The binder covers a helical stretch on the surface of hemerythrin from Eubacteriales, where nonpolar side chains lie among charged and polar ones. We start from a small helical binder of 69 residues. All structures and binding effects here are computed estimates that only experiments could confirm.

Target sequence: MYYIDTLMREHEYIIKLTDHILAVSKEILHGNVNASAIKTITDVIKNYADGYHHKKEEDLVFKAMLDNLGELAEKLVTSGMLVEHDLARYERMMIELSLENYEKDHTDEARLELIGHLMSYRSLLIRHADKENKVVYPFAMKNLPEEIQKHLDEETKVFEEENKEQRDKYIEIINKF

Starting binder: MKSFADELRDFVDDFFGDDVDPEERDAAEEFIEQFADSDGDLTPEQREQFNDFLDFVYRVYLRQEARRQ

The predicted pose of the binder on its target:
Amino acid sequence: MYYIDTLMREHEYIIKLTDHILAVSKEILHGNVNASAIKTITDVIKNYADGYHHKKEEDLVFKAMLDNLGELAEKLVTSGMLVEHDLARYERMMIELSLENYEKDHTDEARLELIGHLMSYRSLLIRHADKENKVVYPFAMKNLPEEIQKHLDEETKVFEEENKEQRDKYIEIINKF
Amino acid sequence: MKSFADELRDFVDDFFGDDVDPEERDAAEEFIEQFADSDGDLTPEQREQFNDFLDFVYRVYLRQEARRQ
């Protein structure tokens, strides 16, 4: 189905972003804190991974699961995936805070907190995306009625057209990093 | 109407099929029994237990994928 295929393609860009996070973290380990690159990373997290990709999931496929399926689907969304979306938001905030603290005082603790939250975000998103691809999205495709899934395809196309400029901007940033 | 625990059993049966190890089936049932008295209103502790269950299902899937290679 189109609505799943496009979400899975977005995971590929998110994985590429986590590769950039690893590279920046290695620079920090070697004594180079590139504040501009880190701010670009948190901007991509906020406006692509969260503000585009997670928003699309929450507004469309997860809402359809909550509206049309039973208790298991509700727990997969609310006790599973939405909890992990909130954890990802927390890690982004902690990357931002850790960078601010490092800029005020170049302590070893501040560098460690910055690396820690960057690597925590990366580890969380790699696992999160793979669980969606292998468990949650297949569950949705198996259990949602066909007419609901065809409607999700159309809503996805509308969402993508309405947010095309935002999507294309951040994909370019990920690719050119 | 199926209990929540019975919904979890159906999910495990559909997802794992017949080629799951007996230890994995036993572990799945132990997880599911944590929800035996639930009507779908989970406590904070049970929400964490459900996330652990999802991670368990995912780890079983990864083990099955590795065996197929």

Each candidate is built on the best design so far, called the reference, and compared with it. Every swap is in the binder.

The first candidate combines E7Q in helix 1 with L54A in helix 3. The starting binder has no reliable placement on the target, so neither old residue has contacts to read. With these swaps, we see looser predicted binding. The placement stays uncertain and offers no explanation.

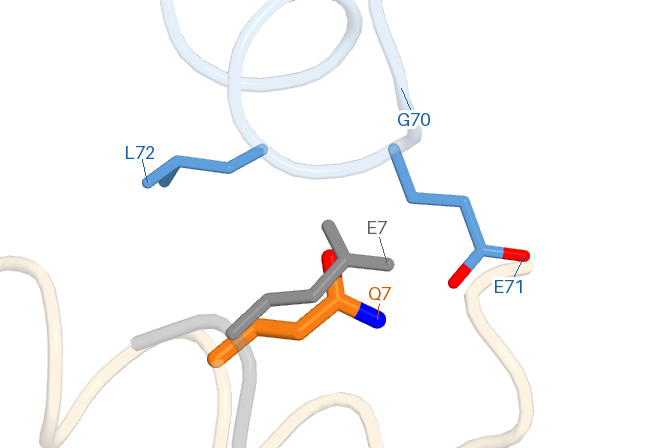
E7Q near target G70, E71 and L72, with the old side chain gray, the new one orange and the target's residues blue. Throughout, dashed lines are the polar contacts of just the one model drawn; only those that persist from model to model count as bonds in the text.

Next, F4L and F11L replace helix 1 rings whose partners are likewise unknown. Compared with the reference, they produce looser predicted binding, again without a dependable pose to interpret.

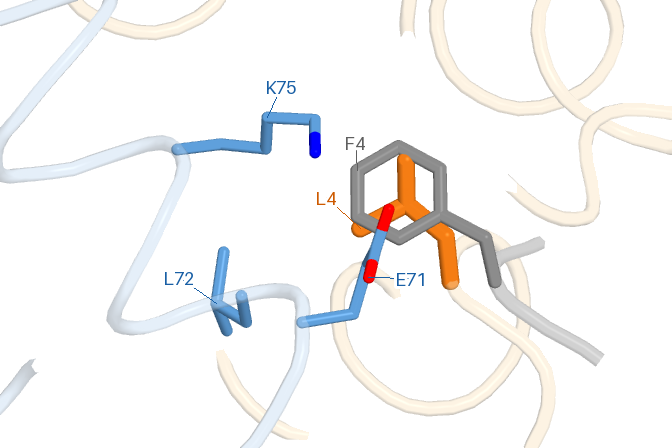
F4L near target E71, L72 and K75.

Another candidate pairs F4L with F15L, also in helix 1 and without assigned contacts. The binder is predicted to bind about as before, and its position remains unresolved.

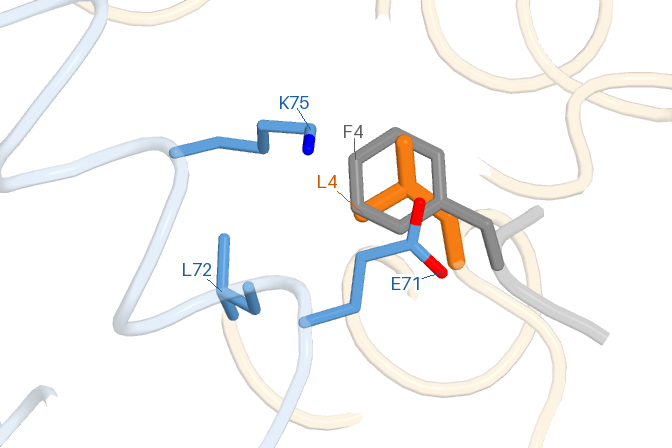
F4L beside target E71, L72 and K75.

L42F changes a loop leucine that has no established partner. Taken alone, it is expected to bind more tightly than the reference. A credible pose emerges, with F42 against target K75 and S79. The broad ring probably anchors the loop on the lysine's hydrocarbon stem. This becomes the reference.

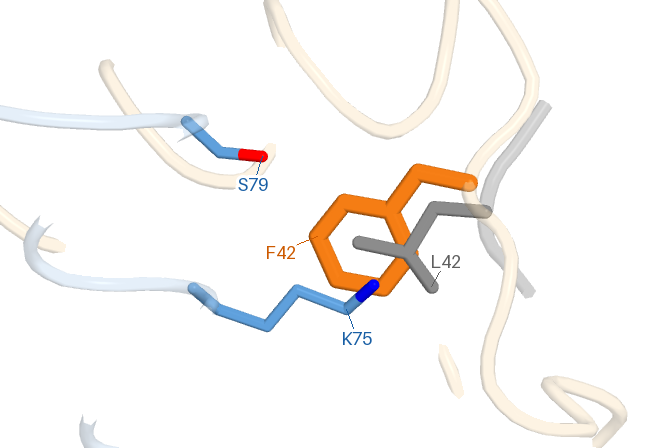
L42F with target K75 and S79.

The binder is now changed by F50L, at a helix 3 ring resting on target L72, K75, L76 and S79. What follows is a large impairment of predicted binding. The pose becomes uncertain, suggesting that leucine is too small to fill this largely nonpolar patch.

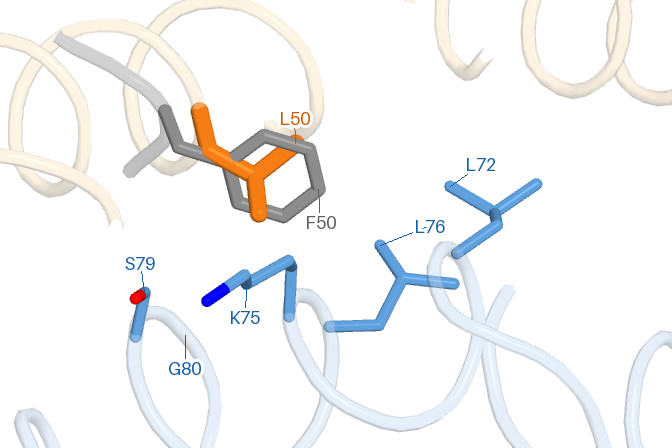
F50L among target L72, K75, L76, S79 and G80.

F42Y alters the ring on target K75 and S79, while E65Y replaces a helix 3 glutamate that forms a salt bridge with target K134. Once both are introduced, the modelled interaction weakens. No trustworthy pose remains. Either the added hydroxyl at 42 or the missing charge at 65 could be responsible.

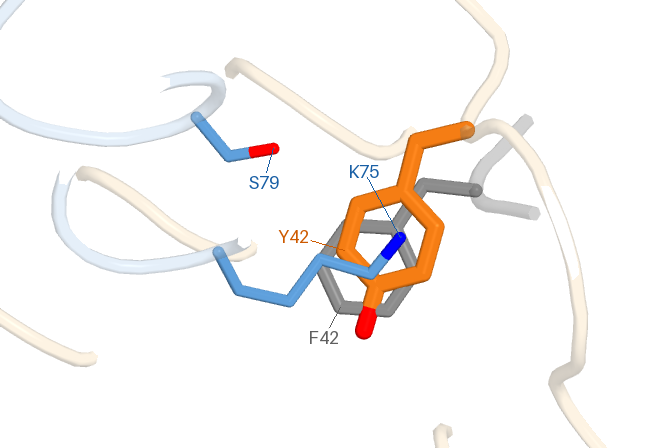
F42Y with target K75 and S79.

In helix 1, F4 lies against target E71, L72 and K75, and E7 grazes E71 and L72. If we introduce F4W and E7F, we see much looser predicted binding. The binder loses its defined placement, perhaps because two bulky rings crowd the same spot.

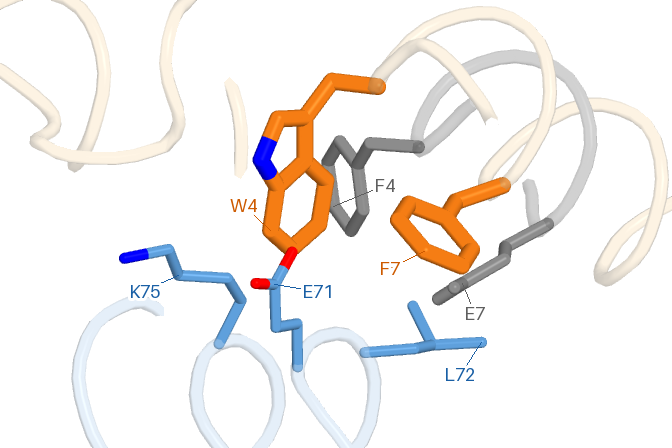
F4W and E7F near target E71, L72 and K75.

F4L and F15L return, now with F42 present. F4 touches target E71, L72 and K75, and F15 touches K134, V135 and P138. Compared with the reference, the pair produces tighter predicted binding. L4 keeps the same partners, while L15 only brushes K134 and V135. Binder E7 and L8 settle onto target L72 and F11 onto L76, although F50 leaves L72. Smaller side chains may let helix 1 seat better. Both swaps are kept, and their earlier neutral result shows how much the background matters.

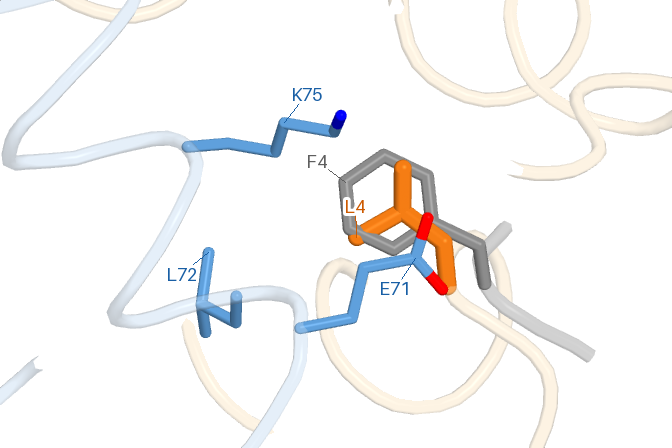
F4L against target E71, L72 and K75.

R47T and D55S both lie in helix 3. R47 rests on target S79 and V83, and D55 forms salt bridges with R127 and K131 while sitting near the like-charged E84. With both swaps, the binder is predicted to bind more loosely. T47 reaches only S79, and S55 hardly meets K131. The lost bridges are a plausible cost, though the shorter reach at 47 may contribute.

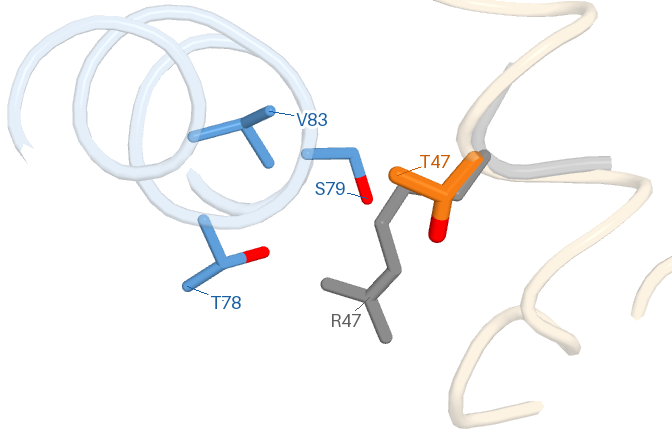
R47T near target T78, S79 and V83.

F42I revisits the loop ring on target K75 and S79. On its own, it is expected to bind less tightly than the reference. I42 retains only K75, which loses its packing with binder L4 and its hydrogen bond with the G40 backbone. New contacts from binder F35, F50 and N51 apparently fail to compensate. Since leucine also fares worse than phenylalanine here, ring shape seems to matter beyond simple hydrophobicity.

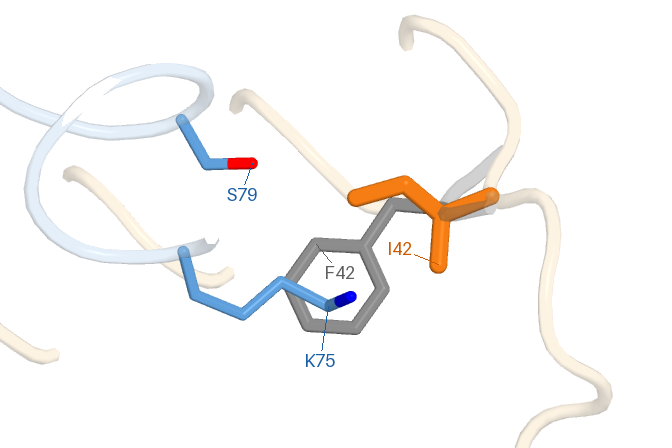
F42I with target K75 and S79.

The binder is changed by F50V, where the ring currently covers target K75, L76 and S79. What follows is a severe impairment of predicted binding. As with leucine, the pose is no longer reliable, consistent with a site that needs a large side chain.

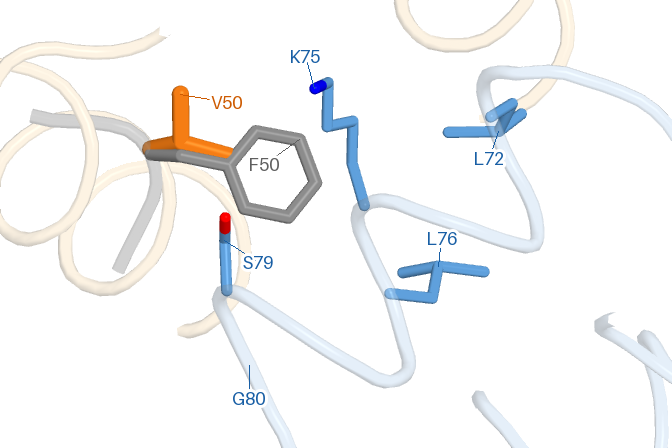
F50V laid onto the earlier design's pose, near target L72, K75, L76, S79 and G80.

D39S replaces a loop aspartate with no lasting target contact, and Y61V replaces a helix 3 tyrosine lying on target K134. Once they are introduced, the modelled interaction strengthens greatly. S39 just grazes E71, and V61 just grazes K134. Elsewhere, binder E7 hydrogen-bonds to the E71 backbone, D14 meets K142 and F50 regains L72, while R47 leaves V83 and F50 leaves S79. Removing a negative charge near E71 or bulk near K134 may let the binder settle, but we cannot separate the two. Both are carried forward.

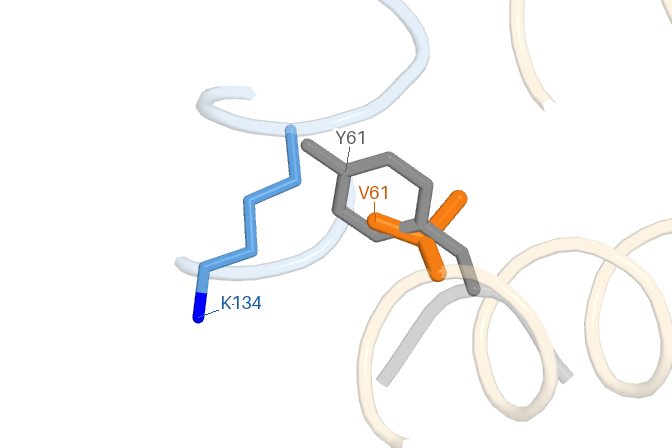
Y61V beside target K134.

Binder E65 both packs against target K134 and pairs with its charge. If we introduce E65R, we see looser predicted binding. R65 still packs there but puts positive beside positive, so repulsion probably replaces attraction.

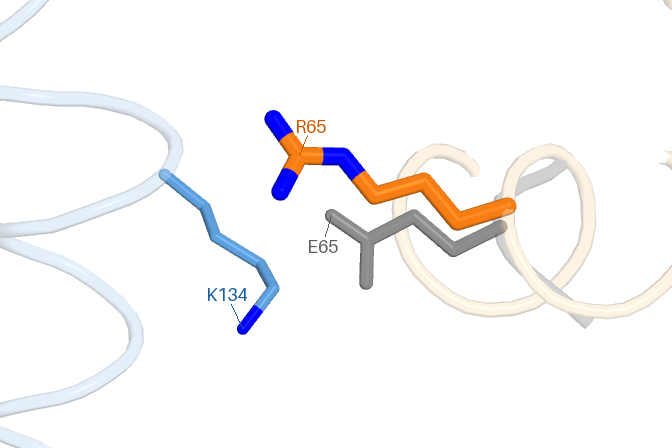
E65R beside target K134.

F11L changes a ring touching target L72, V135 and F139, and R47L changes an arginine touching S79. Compared with the reference, they produce roughly equivalent predicted binding. L11 keeps L72 and F139, and L47 keeps S79. Binder L54 picks up the V135 contact that position 11 loses, and V61 packs on K134, which may explain the balance. The reference stays.

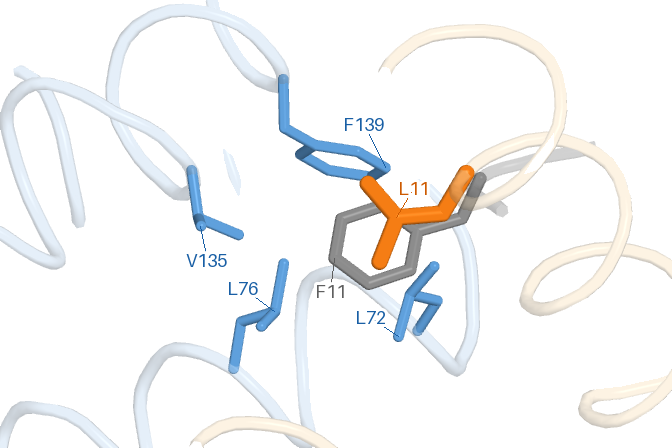
F11L among target L72, L76, V135 and F139.

D55V and Y58D act on neighboring turns of helix 3. D55 bridges to target R127 and K131, while Y58 hydrogen-bonds to D130 and lies against D130, K131 and V135. With both swaps, the binder is predicted to bind far more loosely. V55 scarcely reaches K131, and D58, though touching K131, brings negative charge close to D130. Binder E7 also trades its hydrogen bond for an unfavorable approach to target E71. Lost bridges and new repulsion probably add up.

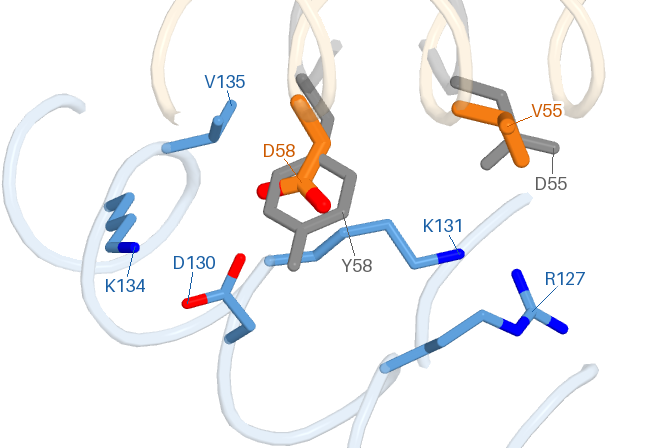
Y58D and D55V near target R127, D130, K131, K134 and V135.

V61P replaces a helix 3 valine in light contact with target K134. Taken alone, it is expected to bind much less tightly than the reference. P61 has no stable partner, and binder E7, D14 and L62 lose contacts with E71, K142 and K134, respectively. Proline lacks the backbone NH that a helix needs, so it likely distorts helix 3 and shifts the wider interface.

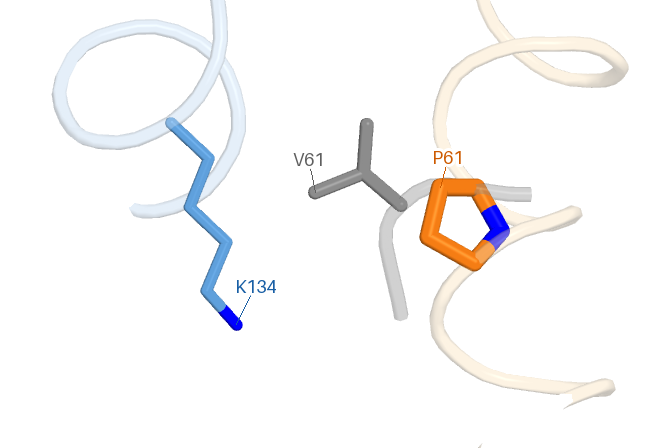
V61P near target K134.

The binder is changed by N51Q, at a helix 3 asparagine that hydrogen-bonds to the backbone of target S79. What follows is an enhancement of predicted binding. Q51 keeps that bond, while binder V57 now packs on V135 and V61 on K134. The longer side chain may preserve the bond while letting the helix sit more comfortably. This becomes the reference.

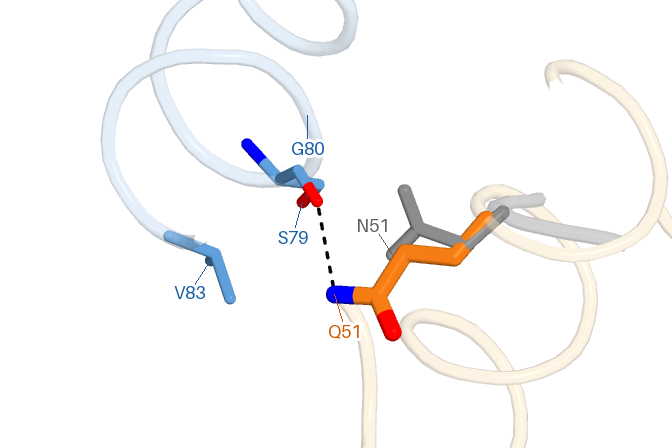
N51Q near target S79, G80 and V83.

F53W enlarges a helix 3 ring that makes no consistent target contact. Once it is introduced, the modelled interaction weakens. W53 makes none either, so the contacts do not explain the loss, although disturbed packing within the binder is possible.

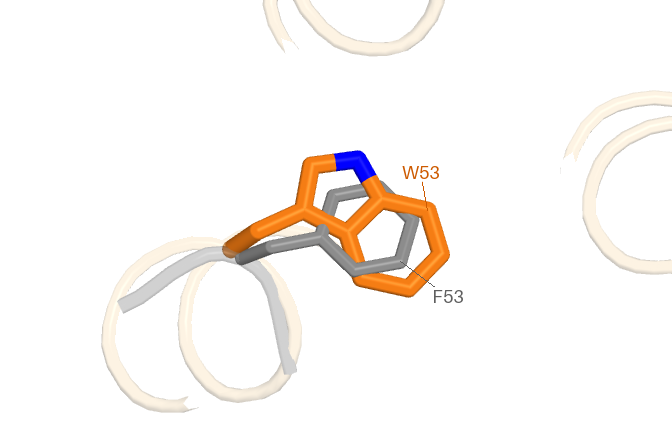
F53W, with no target residue close enough to be drawn.

The best design overall carries F4L, F15L, D39S, L42F, N51Q and Y61V. It has a confidently modelled interface and far better predicted binding than the start.

Final binder: MKSLADELRDFVDDLFGDDVDPEERDAAEEFIEQFADSSGDFTPEQREQFQDFLDFVYRVVLRQEARRQ

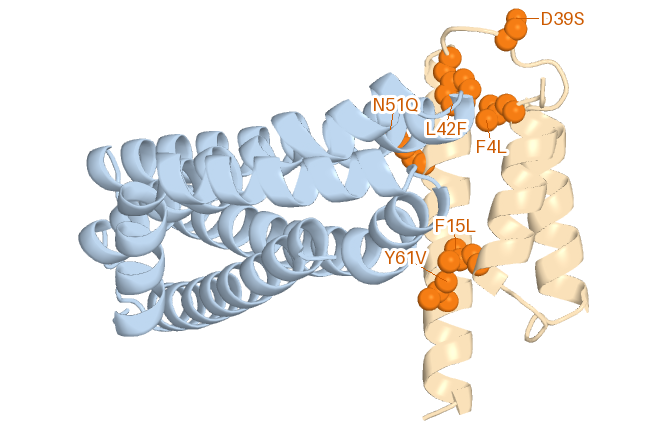
The final complex, with the target pale blue, the binder pale orange and side chains that differ from the start as orange spheres.

For this target, the predictions favor phenylalanine at binder 42, against target K75 and S79, and at 50, against L72, K75 and L76. Smaller aliphatic side chains fare worse at both. Around them, nonpolar binder residues L4, L8, F11, L15, L54 and V57 cover target L72, L76, V135 and F139. Leucine suits 4 and 15 together once F42 is present, and appears tolerable at 11 alongside R47L.

At the polar rim, the predictions favor glutamine at binder 51 for the S79 backbone and an acid at 65 for K134. Paired swaps also support keeping D55 for R127 and K131, keeping Y58 for D130, and combining serine at 39 with valine at 61. They argue against like charges facing D130 or K134, bulky rings at 4 and 7 together, tryptophan at 53, and proline within helix 3.